A loop-borne tryptophan lends its broad ring to the binding site on this target, the ribosomal protein S18-alanine N-acetyltransferase of Limnobacter. Nothing here is measured at the bench: the structures and the effect of every mutation are computed.

Target sequence: MSIFSIKAMTEADLAAVAEVEQVIYEFPWTERNFGDSLRAGYDAHCMWIDHQLAAYLVMMRVVDEYHLLNLSVRADLQGHGYGRHLLQWGIGRAKGAGMDGMLLEVRPSNVAAKTLYETEGFKLIGVRKNYYPAREGREDALVLFKRFQDMGM

Starting binder, a 72-residue minibinder: MTLEERIQELIRTQPEPLQEKLEELVREAEEAGIADDAEAFDEARIAMFPFEDPTFAGAFARGKMKLVKEAQ

Structure prediction before any mutation:
């Protein structure tokens, strides 16, 4: 992996974030979705390499859990460990905030993301039927949860 | 705090453009008798927010159900 920095996402970053998002997803978040997240005070961060946006995440606290709402890596940088590193960084923040665990939803068809989460200790706890838009009909969401309550931590 | 107050507080943590619709969703679920039915509430949520990224209102729905369960 190249040298990178992780910094809080700001309003100035939103155009760059939206551009990356639109390239990598069939059903991307909009620039406004990211902006609304910032104004609501969600925990959003960008990873930078050579002054260019490489990856980002958006998390929110919901009662006693962090929800990972978006974790994305620029298309040409995928498969190089940046997503795993940013995920681990986000887990560290959730633990530091005293949360019981982290929850996310993922498409069954997103095999790479599902594999990443499973190898990082997320476990299936539910299914949300017809949750995601899809080219033909809709796709279920797998609900995955990583518990932090190994008390030795 | 009462359950209702905790749910209103949770709504206020959501993006401002969603807050009025989330209030409506909660009210309609109570009127329909599904306020404590996670699956039915989630179906109502999805129907009410057809153009949003499903994760925004989905996180609220999960949080609301945790509060309902804690109050039982």
């Amino acid at each position: 992996m190249s040298i990178f920095s992780i910094k809080a996402m700001t309003e100035a970053d939103l155009a760059a974030v939206a551009e990356v998002e639109q390239v990598i997803y069939e059903f991307p978040w909009t620039e406004r979705n990211f902006g609304d997240s910032l104004r609501a005070g969600y925990d959003a961060h960008c990873m930078w390499i050579d002054h260019q946006l490489a990856a980002y995440l958006v998390m929110m606290r919901v009662v006693d859990e962090y929800h990972l709402l978006n974790l994305s890596v620029r298309a040409d940088l995928q498969g190089h460990g940046y997503g795993r590193h940013l995920l681990q960084w986000g887990i560290g923040r959730a633990k530091g905030a005293g949360m019981d665990g982290m929850l996310l939803e993922v498409r069954p068809s997103n095999v790479a993301a599902k594999t990443l989460y499973e190898t990082e200790g997320f476990k299936l706890i539910g299914v949300r039927k017809n949750y995601y838009p899809a080219r033909e009909g809709r796709e279920d969401a797998l609900v995955l949860f990583k518990r932090f309550q190994d008390m030795g931590m | 705090m009462t359950l209702e107050e905790r749910i209103q507080e949770l709504i206020r943590t959501q993006p401002e453009p969603l807050q009025e619709k989330l209030e409506e969703l909660v009210r309609e679920a109570e009127e329909a008798g599904i306020a404590d039915d996670a699956e039915a509430f989630d179906e109502a949520r999805i129907a009410m927010f057809p153009f949003e990224d499903p994760t925004f209102a989905g996180a609220f729905a999960r949080g609301k159900m945790k509060l309902v369960k804690e109050a039982q």

That tryptophan is the target's W29, and the binder meets it with D53 and F56 of helix 4. The same helix runs past the target's Y131, L69 and H67 to its acidic D64 and E65, while binder helix 3 faces the target's R128. Each variant is compared with the baseline, the best design so far.

P54->Q, in helix 4, is predicted to bind far better. Glutamine keeps the backbone hydrogen bond to the target's Y131 but loses proline's packing against it. The binder's I46 now touches Y131 and its F51 reaches the target's Y132 and P133, while its D53 leaves W29. Removing the rigid proline may let the binder settle against this aromatic stretch. The variant becomes the baseline.

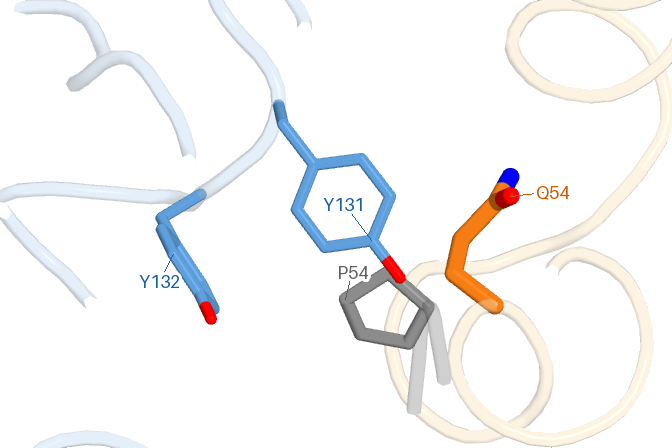
P54->Q beside the target's Y131 and Y132, with the old side chain gray, the new one orange and target residues blue. Throughout, dashed lines are the polar contacts of just the one model drawn; the text follows the consensus of the predictions, so the two can differ.

T55->P, one position along, is expected to reduce affinity sharply. Threonine rests against the target's W29 and L69, and with proline the binder cannot be placed reliably. Proline lacks a backbone NH and may disturb the helix in this sequence. The baseline stays.

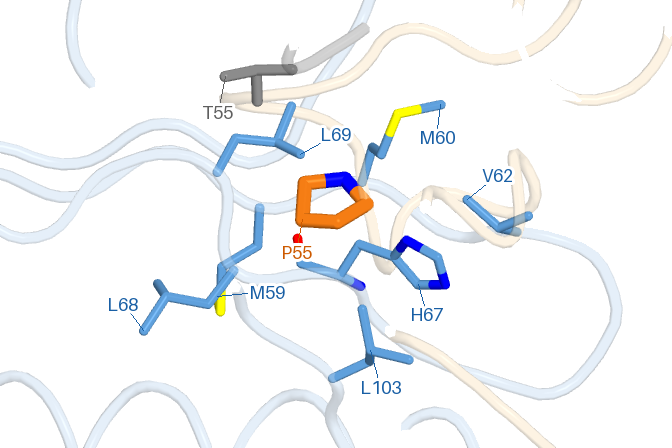
T55->P, overlaid on the baseline pose, near the target's M60, H67 and L69.

Q14->F, P50->E and T55->P together outperform the baseline in silico. In a binder loop, Q14 only grazes the target's A40, Y42 and M60, whereas phenylalanine lies against M60, a good nonpolar match. Loop position 50 has no lasting contact either way, and P55 keeps W29 but loses L69. The binder's E52 gains a salt bridge to the target's R32, and the backbone of its G58 hydrogen-bonds to R128 and Y131. Its F51 leaves the target's Y132, and its F56 leaves W29 and N33. Proline at 55 evidently depends on context, though which companion accommodates it is unresolved. All three mutations carry forward.

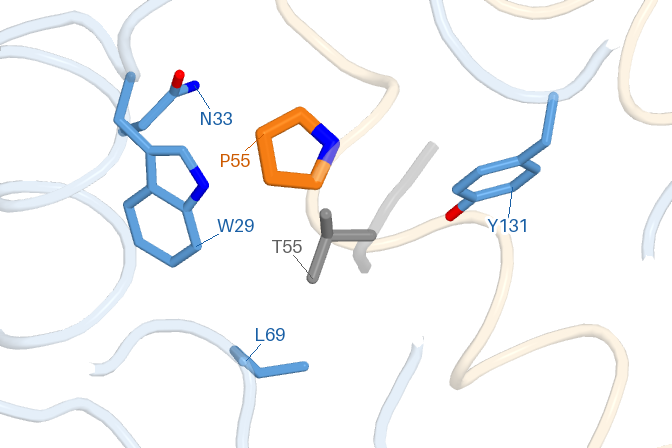
T55->P among the target's W29, N33, L69 and Y131.

With F14->A and R62->K, predicted affinity is much lower, and no dependable pose emerges. Alanine is probably too short to reach the target's M60. The binder's R62, in helix 4, pairs with the target's E65 and lies against H67 and L103, and lysine keeps the charge without the flat guanidinium group. Either loss could be responsible, and neither mutation is kept.

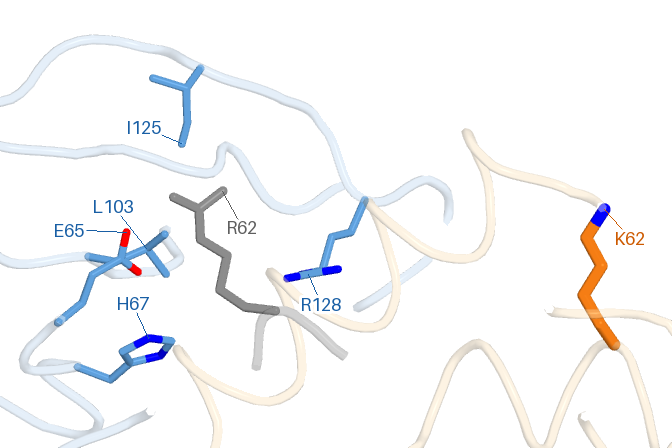
R62->K, overlaid on the baseline pose, near the target's E65, H67 and L103.

D42->Q, P55->E and E70->F are predicted to weaken binding greatly, and the binder docks differently. In helix 3, position 42 trades its salt bridge with the target's R128 for a hydrogen bond to E65 and contact with F145. The binder's E55 finds no stable partner where proline touched W29. Position 70 escapes the like charge of the target's D64 and hydrogen-bonds through its backbone to Y25. These contacts belong to another pose, so they say little about each mutation at the original site. The variant is dropped.

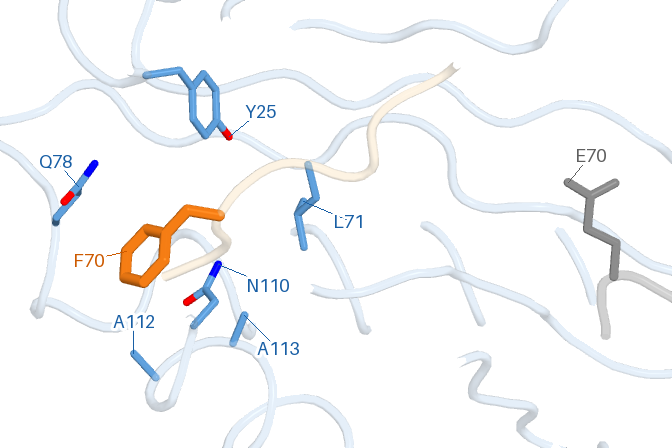
E70->F near the target's Y25, L71 and N110, with the old binder overlaid on the new pose.

A59->K underperforms badly in silico, leaving the binder's placement uncertain. This helix 4 alanine sits against the target's H67, and a long, charged side chain probably does not fit there. Alanine stays.

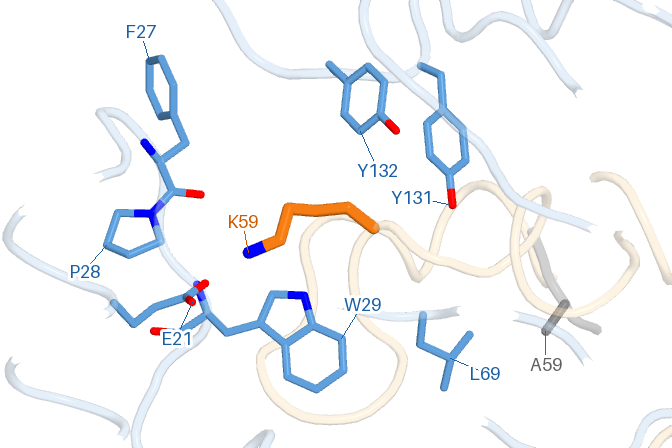
A59->K, overlaid on the baseline pose, near the target's W29, L69 and Y131.

E50->P with E52->D is predicted to bind far worse, with no trustworthy pose. The binder's E52, in helix 4, forms a salt bridge with the target's R32 and a backbone hydrogen bond to N33, and aspartate may be too short for the bridge. Position 50 has no regular contact, but restoring its proline could stiffen the approach to the helix. Both are discarded.

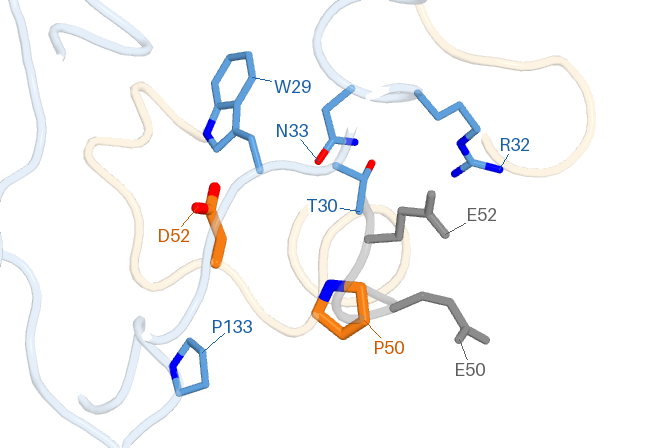
E52->D and E50->P, overlaid on the baseline pose, near the target's W29, R32 and N33.

T13->R, D42->E and F51->R are expected to reduce affinity severely, and the complex is poorly defined. In the baseline, T13 of helix 1 makes a backbone hydrogen bond to the target's Y42, the binder's D42 pairs with R128, and its F51 has no persistent partner. Added positive charge may suit a site bearing R32 and R128 poorly, but the contacts single out no cause. The baseline holds.

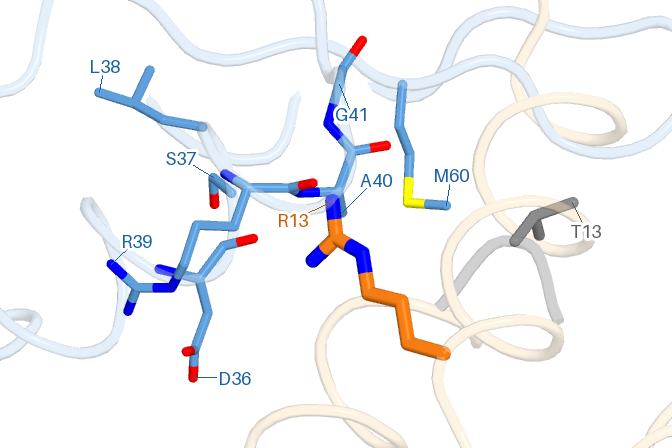
T13->R, overlaid on the baseline pose, near the target's D36, A40 and M60.

Predicted affinity is far lower for D53->N, which yields no credible pose. This helix 4 aspartate only brushes the target's R32, so the contacts do not explain so large an effect. Asparagine is similar in size, which suggests that the charge matters. Aspartate is retained.

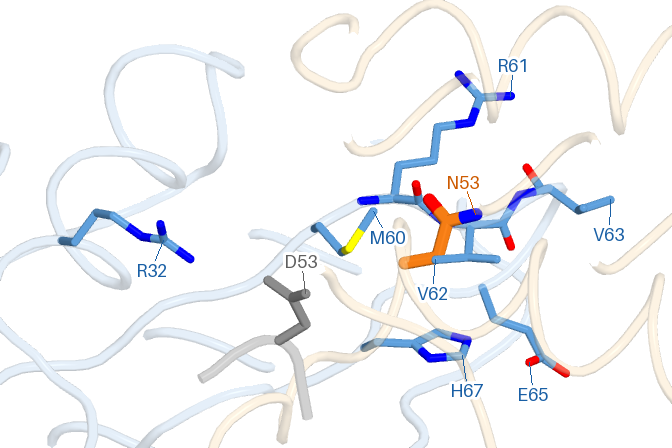
D53->N, overlaid on the baseline pose, shown with the target's R32, M60 and E65.

L67->I, late in helix 4, is predicted to weaken binding drastically, and the docking becomes unreliable. Leucine lies against the target's V63. Isoleucine is just as nonpolar but branches next to the backbone, which may spoil that fit or the helix itself. Leucine remains.

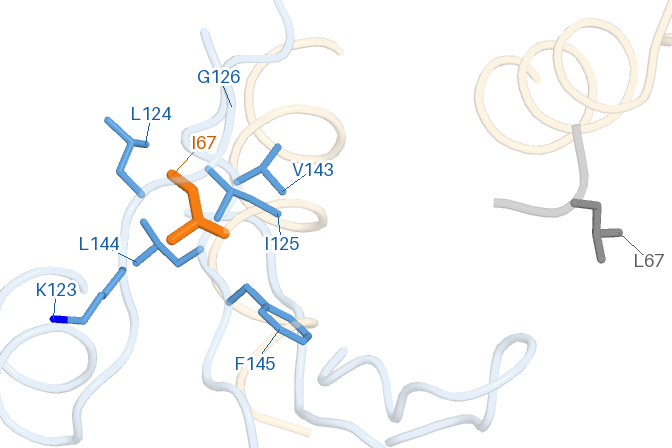
L67->I, overlaid on the baseline pose, shown with the target's I125, V143 and F145.

F56->Y and G63->L, both in helix 4, underperform by a wide margin in silico and give no settled pose. The binder's F56 nestles against the target's Y42 and L69, and its G63 skims V62 and V63. Both mutations add bulk at the interface, and this variant cannot separate their effects. It is set aside.

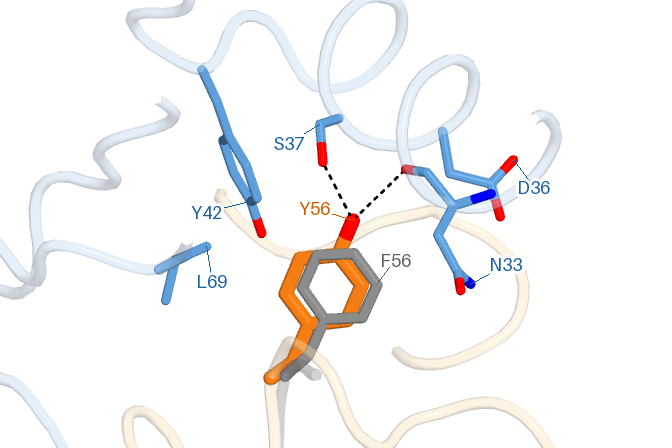
F56->Y among the target's N33, D36, S37, Y42 and L69.

R45->M with F56->Y is expected to enhance affinity. In helix 3, methionine replaces an arginine uncomfortably close to the target's R128 and lies against Y131. The binder's Y56 keeps the contacts with the target's Y42 and L69 and adds hydrogen bonds to S37 and the N33 backbone. The binder's E39 gains a salt bridge to K129 and its D42 packs against R128, although its G58 loses the bond to Y131. Both mutations make chemical sense, but neither is isolated. Since tyrosine fits here, G63->L is the likelier cause of the preceding loss. This variant becomes the baseline.

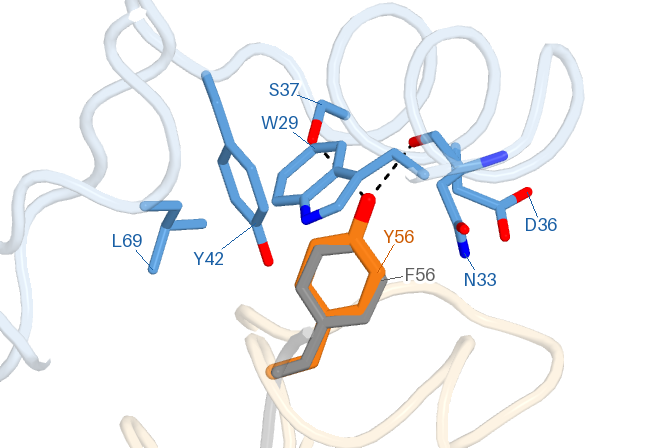
F56->Y among the target's W29, N33, S37, Y42 and L69.

P17->L, F51->L and E52->K are predicted to bind much worse, and no clear pose is found. P17, in helix 2, scarcely meets the target's D36. The binder's F51 by now rests on the target's F27 and P133, where leucine offers less surface, and lysine at 52 would put a positive charge opposite R32. That reversal is a plausible cause, though unproven. None is adopted.

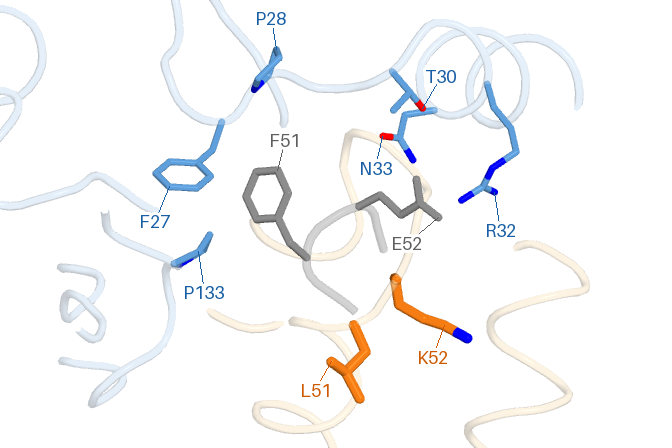
F51->L and E52->K, overlaid on the baseline pose, near the target's F27, R32 and P133.

For M45->Q, E52->N and G63->Y, predicted affinity is lower. The binder's Q45 makes only glancing contact with the target's R128 and Y131, and its N52 keeps the backbone bond to N33 but loses the R32 salt bridge. Its Y63 packs against the target's V62, E65 and H67 and hydrogen-bonds to the last two, so a large residue can fit here. However, the binder's D42 stops packing against R128, its Q54 loses a bond to the Y131 backbone, and its R62 leaves H67. The losses appear to outweigh the gains, and the baseline stands.

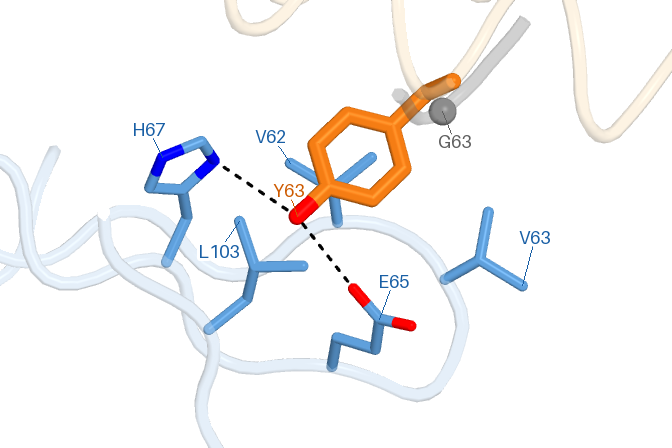
G63->Y among the target's V62, V63, E65, H67 and L103.

F14->Y with L67->F is expected to reduce affinity steeply, with the pose left in doubt. One mutation adds a hydroxyl to the ring touching the target's M60, and the other enlarges the side chain touching V63. The isoleucine result suggests that binder position 67 is sensitive to shape, but either could contribute. Neither is carried forward.

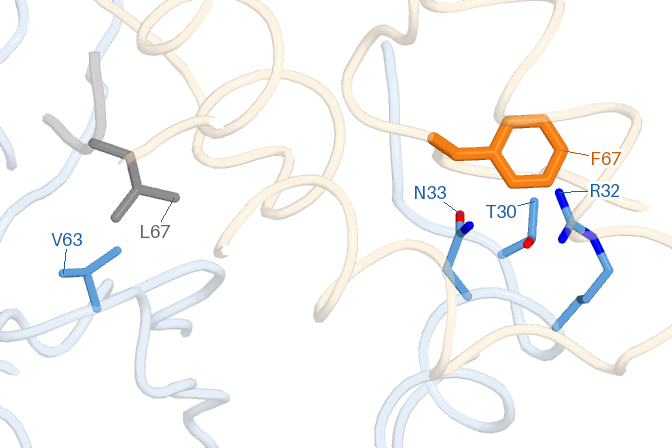
L67->F, overlaid on the baseline pose, shown with the target's R32, N33 and V63.

E52->L, A59->R and R62->Y underperform heavily in silico and produce no convincing complex. They remove the charges that pair with the target's R32 and E65, and put a long cation against its H67, as A59->K did. Any of these could account for the result, and the baseline is unchanged.

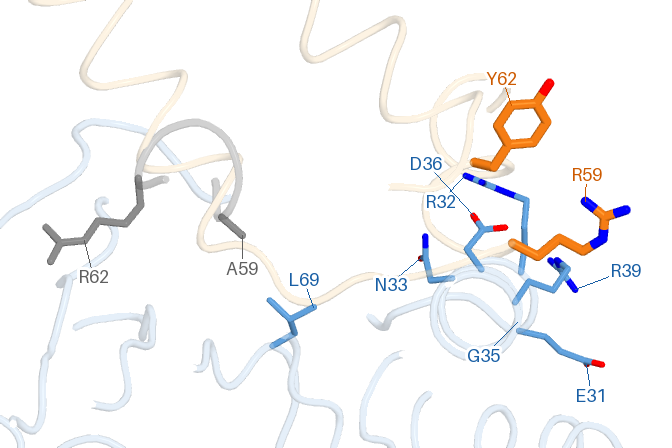
R62->Y and A59->R, overlaid on the baseline pose, shown with the target's R32, D36 and L69.

The best design carries Q14->F, R45->M, P50->E, P54->Q, T55->P and F56->Y. It has a confidently modelled interface and is predicted to bind far better than the start.

Final binder: MTLEERIQELIRTFPEPLQEKLEELVREAEEAGIADDAEAFDEAMIAMFEFEDQPYAGAFARGKMKLVKEAQ

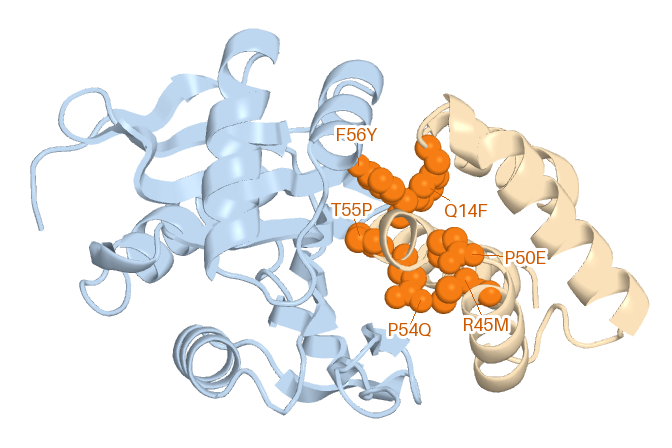
The final complex, with the target pale blue, the binder pale orange and side chains that differ from the start as orange spheres.

The predictions favor a binder that surrounds the target's Y131 with nonpolar residues at 45 and 46 and a hydrogen-bonding glutamine at 54, the one gain traced to a single mutation. They favor aromatic rings at binder position 14 for the target's M60 and at 51 for F27 and P133, and tyrosine at 56, which combines packing on Y42 and L69 with hydrogen bonds to N33 and S37. Proline at 55 suits W29, but only alongside other mutations. The preferred charges complement the target's: acids at 39 for K129, at 42 for R128 and at 52 and 53 for R32, with R62 and K66 facing E65 and D64.

Single mutations argue for keeping the binder's D53, a small A59 and L67, since even conservative swaps at 53 and 67 are predicted to be costly. With less certainty, because the evidence comes from combined mutations, the predictions disfavor positive charge opposite the target's R32 or R128, replacing the binder's F14, E52 or R62, and enlarging its G63.